# Side-chain replacements in a nanobody against ribosomal protein bS20

A lysine sits at the centre of a largely helical site on bS20, a protein of the bacterial small ribosomal subunit, flanked by aromatic side chains and further basic ones. The binder is a 112-residue nanobody. Structures and outcomes alike are computed, so every statement about binding is a prediction from a modelled interface.

Target sequence: MYLKDEKMANHKQAIKRHKQSVKRRSTNRFFMSTMRTHLKRARHALTGEDKDLANDLVKNAAAYINKVASKGIIHRNKASRLVSRMSKRFNVTFEK

Starting nanobody: EVQLVESGGGLVQAGGSLRLSCVASGISVSTNIMAWYRQPPGNERDWVATIFAEVAQYADSVKGRFTVSRDNAKNTLYLQMNSLEPEDTATYYCWDFDNDIWGQGTLVTVSS

Predicted starting complex, target first:
Amino acid sequence: MYLKDEKMANHKQAIKRHKQSVKRRSTNRFFMSTMRTHLKRARHALTGEDKDLANDLVKNAAAYINKVASKGIIHRNKASRLVSRMSKRFNVTFEK
Amino acid sequence: EVQLVESGGGLVQAGGSLRLSCVASGISVSTNIMAWYRQPPGNERDWVATIFAEVAQYADSVKGRFTVSRDNAKNTLYLQMNSLEPEDTATYYCWDFDNDIWGQGTLVTVSS
């Protein structure tokens, strides 16, 4: 919740919170779809032989995931788990 | 200071094409999540497209007709709009997700 909602206790404030919640849910749909595409491309590269491409795509996916987590689009625990799994798979694949 | 300036809007016939530009200063379009939104007259802003690194995503209503791209040397984000329809009429906005900064918009009017 945003800290402003505790300072206004009337139906106008309730309407503001509802509008913010609806906007956030609509926006989350688009960001989640984009996250899945970044993950798909990084995971595909991790099955290939091009270490530089895989590194670039893993770094880009991680950066995207962390940016959307910092805005509250996804929970930080989910972001950490996704990034950690990609980094681990990269190391297993290319860094023996 | 971050600033985004859209241009390229105008009046176009249905079936036509336009390319919008968003010139950025104070940020790099190559390092930030950038997006296009549009606001039809009397309506709320709707998401159109998002780009970060090599991945772009589009709203279903524009998929296959619109392409987002960028020129890192000019620090400019583009929206190529093809096969335009009257329902594409809106003010188009560039958005920097990282800083939550919007441009002032450029009006696109598509006549039937």

Numbering runs sequentially along each chain, not by an antibody scheme. The central lysine, target Lys67, initially meets binder Thr31, Ile33, Phe52, Phe97 and Asp98. Each variant is built on and compared with the template, the best design so far.

## 1. F52I+V55Y

Under F52I+V55Y, predicted binding is much worse, and no reliable pose emerges. In the template's CDR2, Phe52 lies against target His38, Asn60, Ala63, Tyr64 and Lys67, while Val55 meets target Thr37 and His38. Isoleucine may cover too little of that surface, or tyrosine may crowd its neighbours.

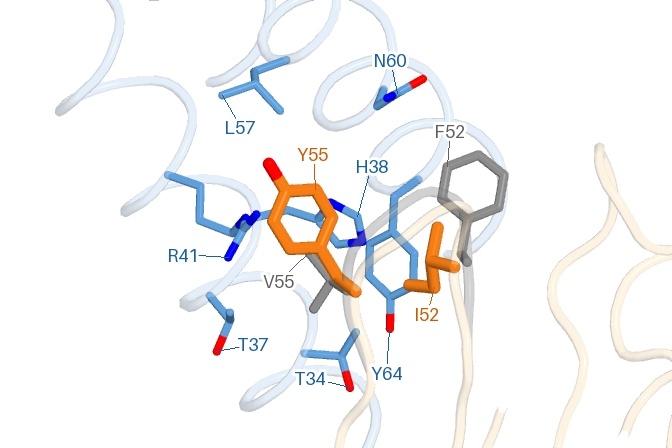
F52I+V55Y overlaid on the template pose near target His38 and Tyr64, with old side chains gray, new ones orange and target residues blue. The close-ups each come from a single predicted structure, whose polar contacts are dashed; a bond that most other predictions lack is treated as absent in the text.

## 2. A56L+Q57D

In the A56L+Q57D variant, the binder's modelled hold is stronger. CDR2 position 56 makes no lasting contact as either residue. Gln57 rests against target Thr34 and hydrogen-bonds to target Thr37, whereas Asp57 hydrogen-bonds to Thr34. A short, negative acceptor plausibly suits this hydroxyl on a basic protein, though neither replacement is isolated. This variant becomes the template.

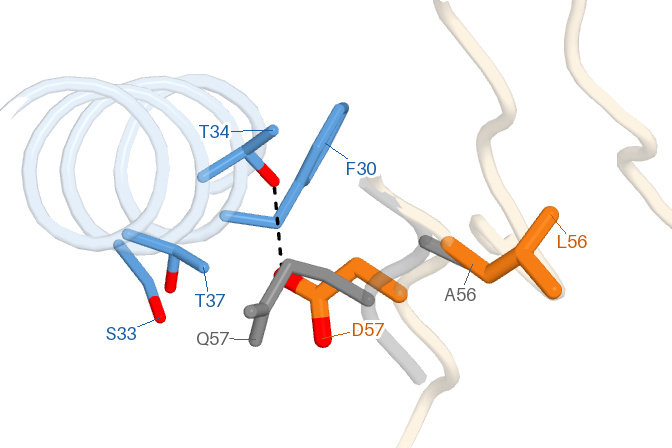
A56L+Q57D beside target Ser33, Thr34 and Thr37.

## 3. L56A+D100E

For L56A+D100E, the predicted affinity improves. Position 56 returns to alanine, still without steady contact. In CDR3, Asp100 has no stable partner, but Glu100 lies along target Lys71 and forms a salt bridge with it, probably thanks to its extra methylene.

Elsewhere, binder Ile33 and Thr50 replace Trp95 against target Phe31, and the binder's Phe52 gains a backbone hydrogen bond to target His38. This variant becomes the template, carrying Asp57 and Glu100 forward.

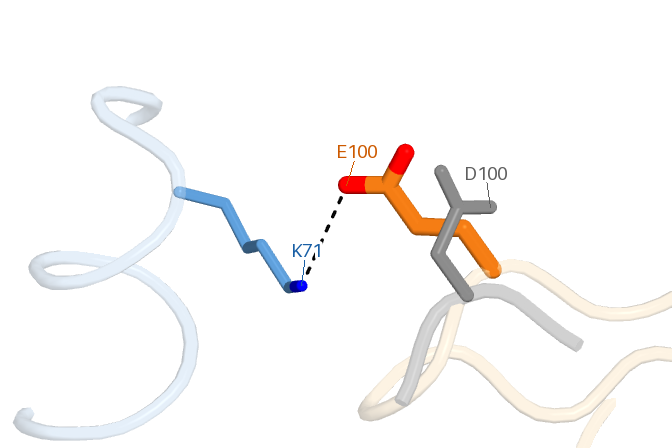
D100E beside target Lys71.

## 4. N32D+T50V

Computed binding after N32D+T50V is worse than the template's. CDR1 position 32 only grazes target Lys67 either way. In CDR2, Val50 keeps the contact Thr50 makes with target Thr34 but trades target Phe31 for Phe30. Binder Trp95 displaces Ile33 at Phe31, Asp57 loses its hydrogen bond to Thr34, and Asp98 loses its packing against Lys67. These small replacements seem to disturb the surrounding fit.

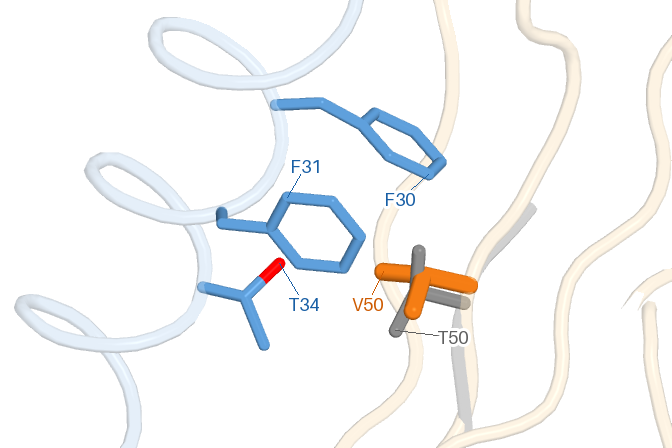
T50V among target Phe30, Phe31 and Thr34.

## 5. D57S+F97W

D57S+F97W likely makes a far looser binder, with no dependable placement. The template's Asp57 hydrogen-bonds to target Ser33 and Thr34, and its CDR3 Phe97 nestles among target Phe31, Lys67, Val68, Lys71 and Ile73. Serine gives up charge and reach, and tryptophan may overfill that hydrophobic hollow.

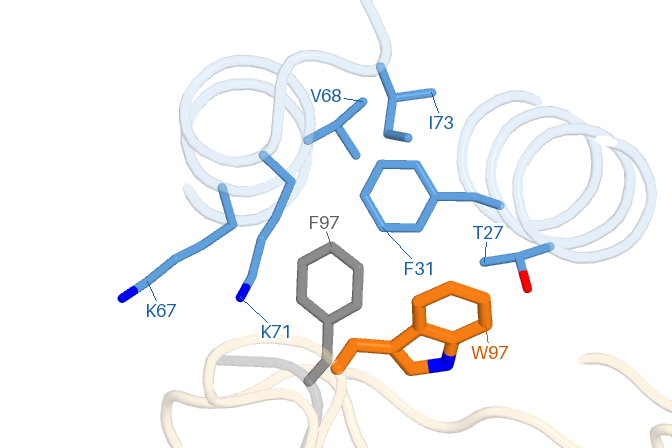
F97W amid target Phe31, Lys67, Val68, Lys71 and Ile73.

## 6. D57G+E100D

Under D57G+E100D, binding is predicted to be worse. Gly57 merely brushes target Thr34, without the aspartate's hydrogen bonds, and Asp100 loses the salt bridge to target Lys71. The contact changes that accompanied Glu100 at target Phe31 and His38 also reverse. This supports the longer acid at 100, although the loss at 57 may contribute.

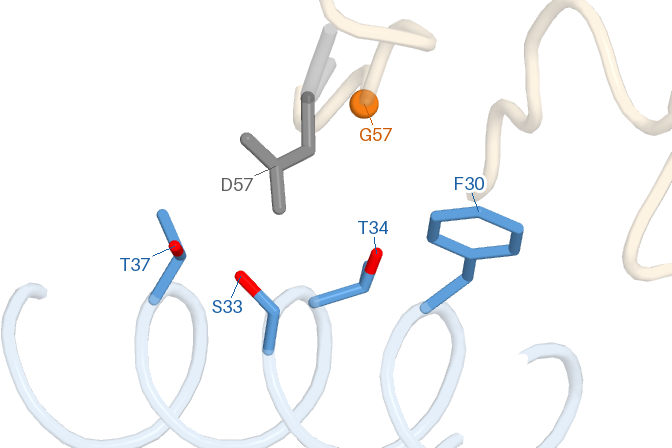
D57G near target Ser33 and Thr34.

## 7. N32Y+V55T

In the N32Y+V55T variant, the predicted hold is far weaker and the pose is uncertain. Tyrosine adds bulk where binder Asn32 only skims target Lys67. Threonine keeps the shape of Val55 but puts a hydroxyl where a methyl could meet target Thr37 and His38. The contacts do not reveal which matters.

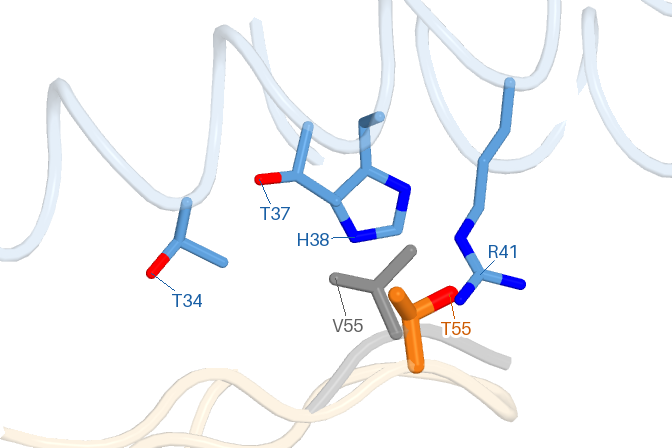
V55T overlaid on the template pose near target Thr37 and His38.

## 8. F97N+D98E

For F97N+D98E, computed affinity declines sharply, leaving no trustworthy pose. Asparagine is small and polar for the hollow that binder Phe97 fills. Neighbouring Asp98 forms a salt bridge to target Lys67 and a backbone hydrogen bond to target Lys71. Glutamate preserves the charge but may misplace it.

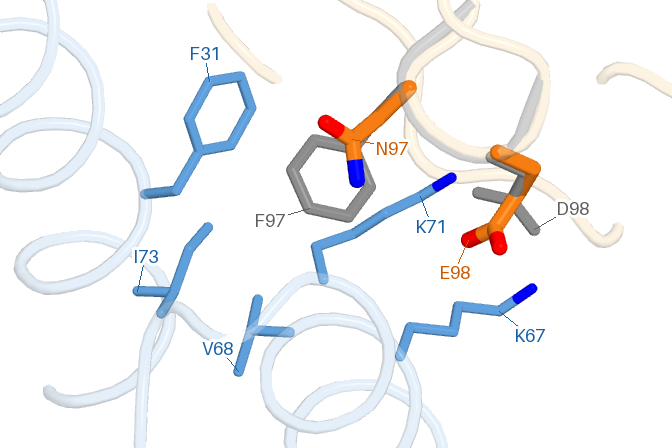
F97N+D98E overlaid on the template pose near target Phe31, Lys67 and Lys71.

## 9. A35L+F52Y

Predicted binding after A35L+F52Y falls far below the template's, and the pose moves. CDR1 position 35 stays marginal, grazing target Thr34 instead of Phe31. Tyr52 retains target Asn60 and Ala63 but loses His38, Tyr64 and Lys67. Binder Ile33 and Thr50 leave target Phe31, and Glu54 leaves target Leu57. The added hydroxyl or the larger leucine may push the binder out of register.

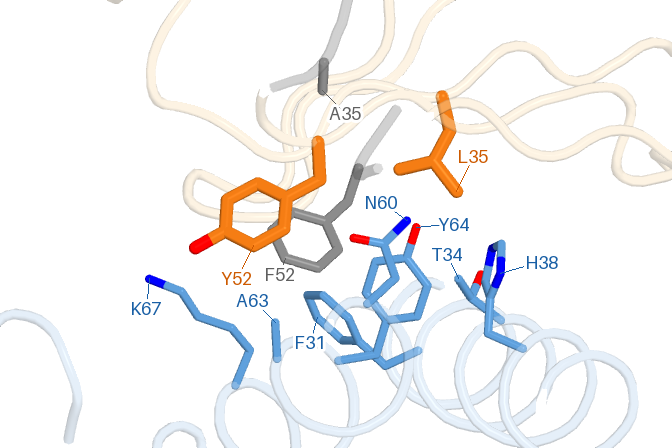
A35L+F52Y with target Phe31, His38, Asn60 and Tyr64.

## 10. D57I+E100T

D57I+E100T likely loosens binding greatly, and the model finds no convincing pose. Isoleucine cannot reproduce the side-chain hydrogen bonds of Asp57 to target Ser33 and Thr34. Threonine lacks the length and charge with which Glu100 engages target Lys71.

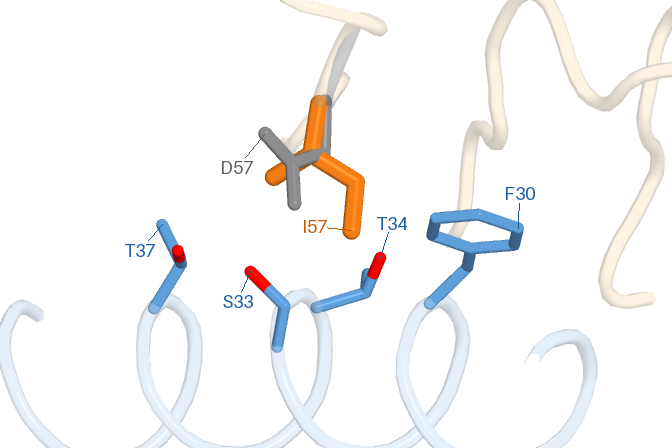
D57I overlaid on the template pose near target Ser33 and Thr34.

## 11. T50V+F97S

Under T50V+F97S, modelled binding is much worse, with no settled placement. Binder Thr50 and Phe97 both contact target Phe31 in the template. The earlier Val50 variant still docks, so suspicion falls on serine, which would leave the hollow by target Val68 and Ile73 largely empty.

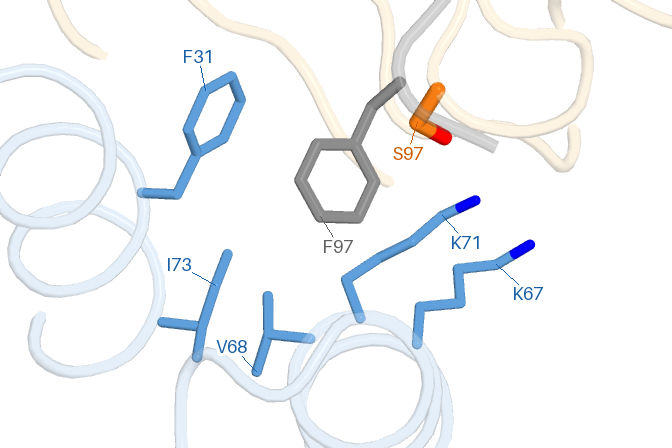
F97S overlaid on the template pose near target Phe31, Val68 and Ile73.

## 12. F52P+E54N

In the F52P+E54N variant, the expected hold is far weaker and the pose is unresolved. Proline removes the Phe52 ring and constrains a backbone that hydrogen-bonds to target His38. Asparagine is shorter than CDR2's Glu54, which rests against target Leu57 and hydrogen-bonds to target Asn60, and it may fall short of both.

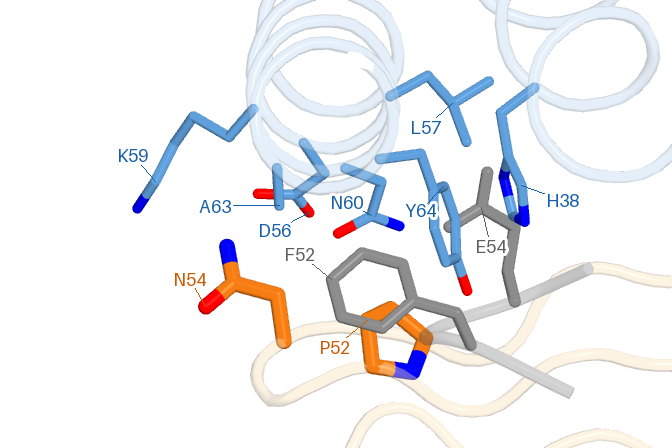
F52P+E54N near target His38, Leu57 and Asn60.

## 13. A53L+F97A

For A53L+F97A, predicted affinity drops steeply and the binder shifts. CDR2 position 53 touches target Asn60 as either residue. Ala97 keeps target Phe31 and makes a backbone hydrogen bond to Lys71, but loses the ring's packing against Lys67, Val68, Lys71 and Ile73. Binder Val55 gains target Arg41, while Thr50 and Phe52 shed contacts. The vacated hollow is a plausible cause, though Leu53 may contribute.

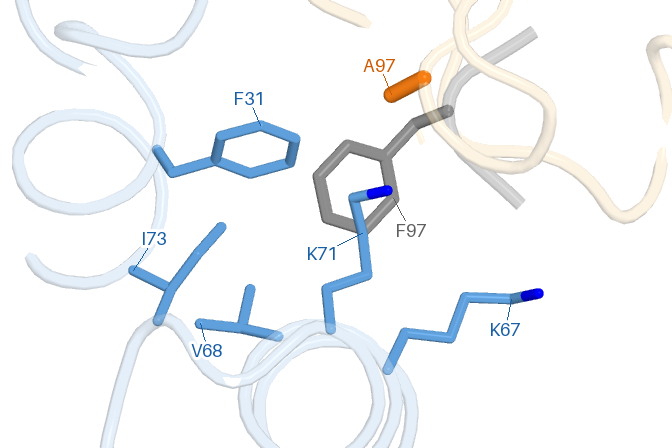
F97A among target Phe31, Lys67, Val68, Lys71 and Ile73.

## 14. E54L+V55K

Computed binding after E54L+V55K is far poorer than the template's, without a credible pose. Leucine cannot make the side-chain hydrogen bond from Glu54 to target Asn60. Lysine replaces the compact Val55 with a long cation near target His38 and Arg41, where repulsion is possible.

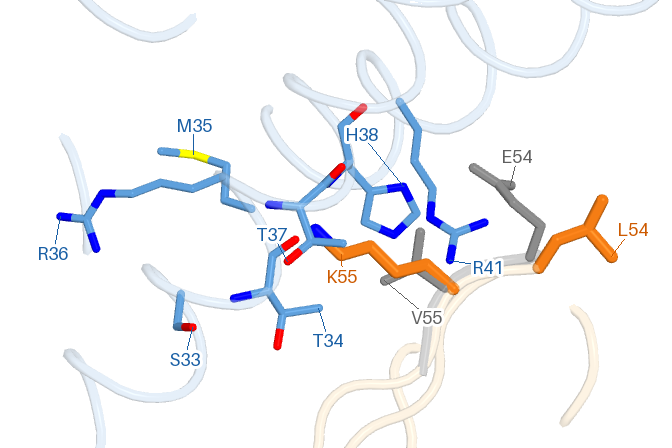
E54L+V55K overlaid on the template pose near target Thr37, His38 and Arg41.

## 15. I33L+E54M

I33L+E54M likely yields a much looser binder, whose placement is unclear. CDR1's Ile33 fits against target Phe31, Tyr64 and Lys67, and leucine moves the branch point, perhaps spoiling that fit. Methionine offers length like that of Glu54 but is a poor hydrogen-bond partner for target Asn60.

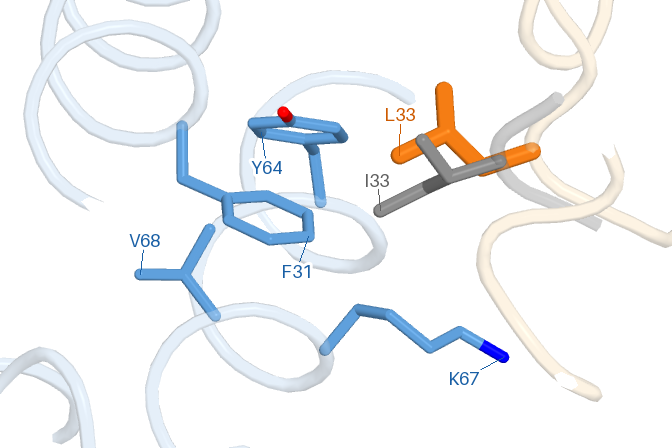
I33L beside target Phe31, Tyr64 and Lys67.

## 16. I33Y+E54T

Under I33Y+E54T, predicted binding is far worse, and no pose is secure. Tyrosine may be too large for the space binder Ile33 occupies between target Phe31 and Tyr64. Thr54 is polar but probably too short to bridge target Leu57 and Asn60.

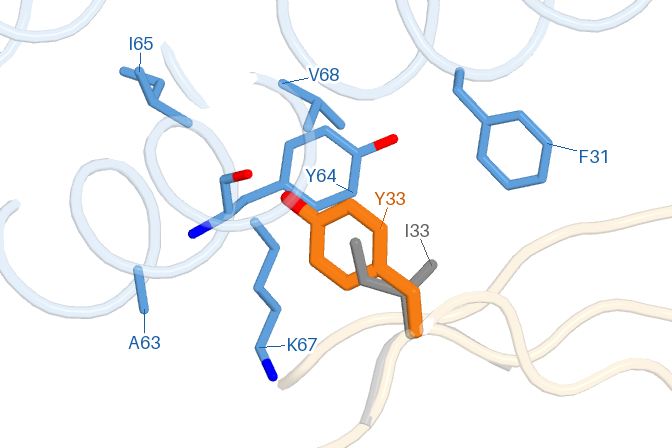
I33Y overlaid on the template pose near target Phe31, Tyr64 and Lys67.

## 17. T50D+D98E

In the T50D+D98E variant, the modelled hold is much weaker, with no firm pose. Asp50 would put a charge against the ring of target Phe31, and Glu98 may upset the pairing with target Lys67. Both Glu98 variants fare badly, but each carries another suspect replacement.

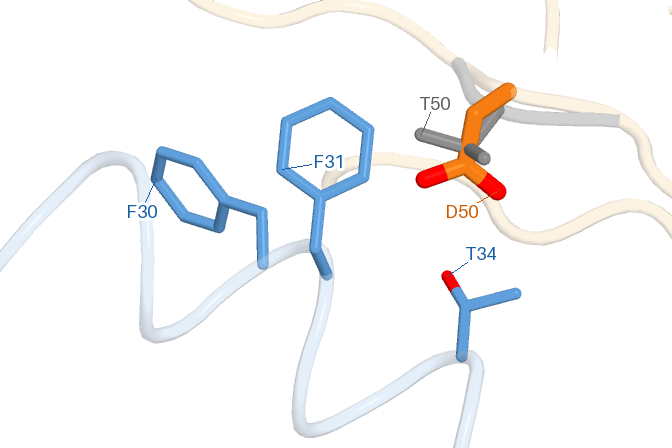
T50D overlaid on the template pose near target Phe30, Phe31 and Thr34.

## 18. I33H+D57T

For I33H+D57T, expected affinity declines markedly, and the binder cannot be placed reliably. Histidine brings a polar ring to the largely nonpolar surface that binder Ile33 covers. Threonine can hydrogen-bond, but lacks the carboxylate that Asp57 presents to target Ser33 and Thr34.

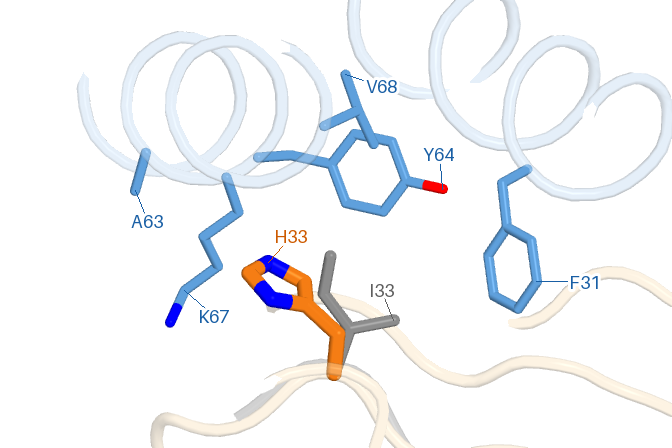
I33H overlaid on the template pose near target Phe31, Tyr64 and Lys67.

## The resulting design

The best design is variant 3, which differs from the start by Q57D+D100E. It is predicted to bind far better than the starting nanobody, and its interface is modelled with confidence.

Final nanobody: EVQLVESGGGLVQAGGSLRLSCVASGISVSTNIMAWYRQPPGNERDWVATIFAEVADYADSVKGRFTVSRDNAKNTLYLQMNSLEPEDTATYYCWDFDNEIWGQGTLVTVSS

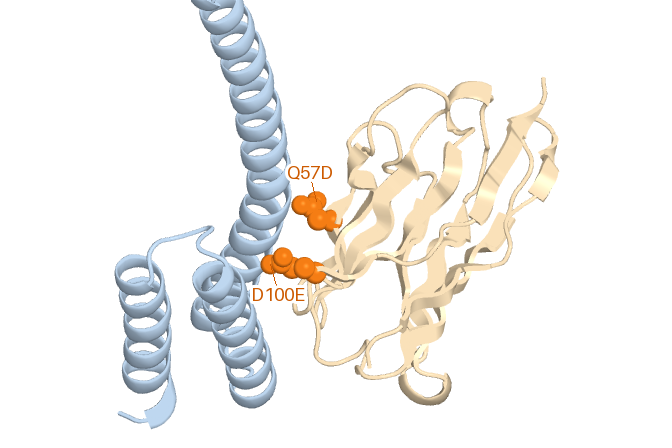
The final complex, with the target pale blue, the binder pale orange and side chains that differ from the start as orange spheres.

## What the target wants

The predictions favor a closely fitted hydrophobic core: binder Phe97 in the hollow by target Val68 and Ile73, Phe52 across target His38 and Tyr64, and Ile33 and Thr50 against target Phe31. Compact Val55 covers target Thr37 and His38, and framework Trp47 meets target Phe30.

Around this core they favor acids of particular lengths: binder Asp57 for target Ser33 and Thr34, Glu54 for Asn60, Asp98 for Lys67 and Glu100 for Lys71.

They argue against resizing either phenylalanine, adding bulk or polarity at binder positions 33 and 55, putting charge at 50, and removing or resizing the acids. Because every variant carries paired replacements, these preferences are inferences from the overall pattern.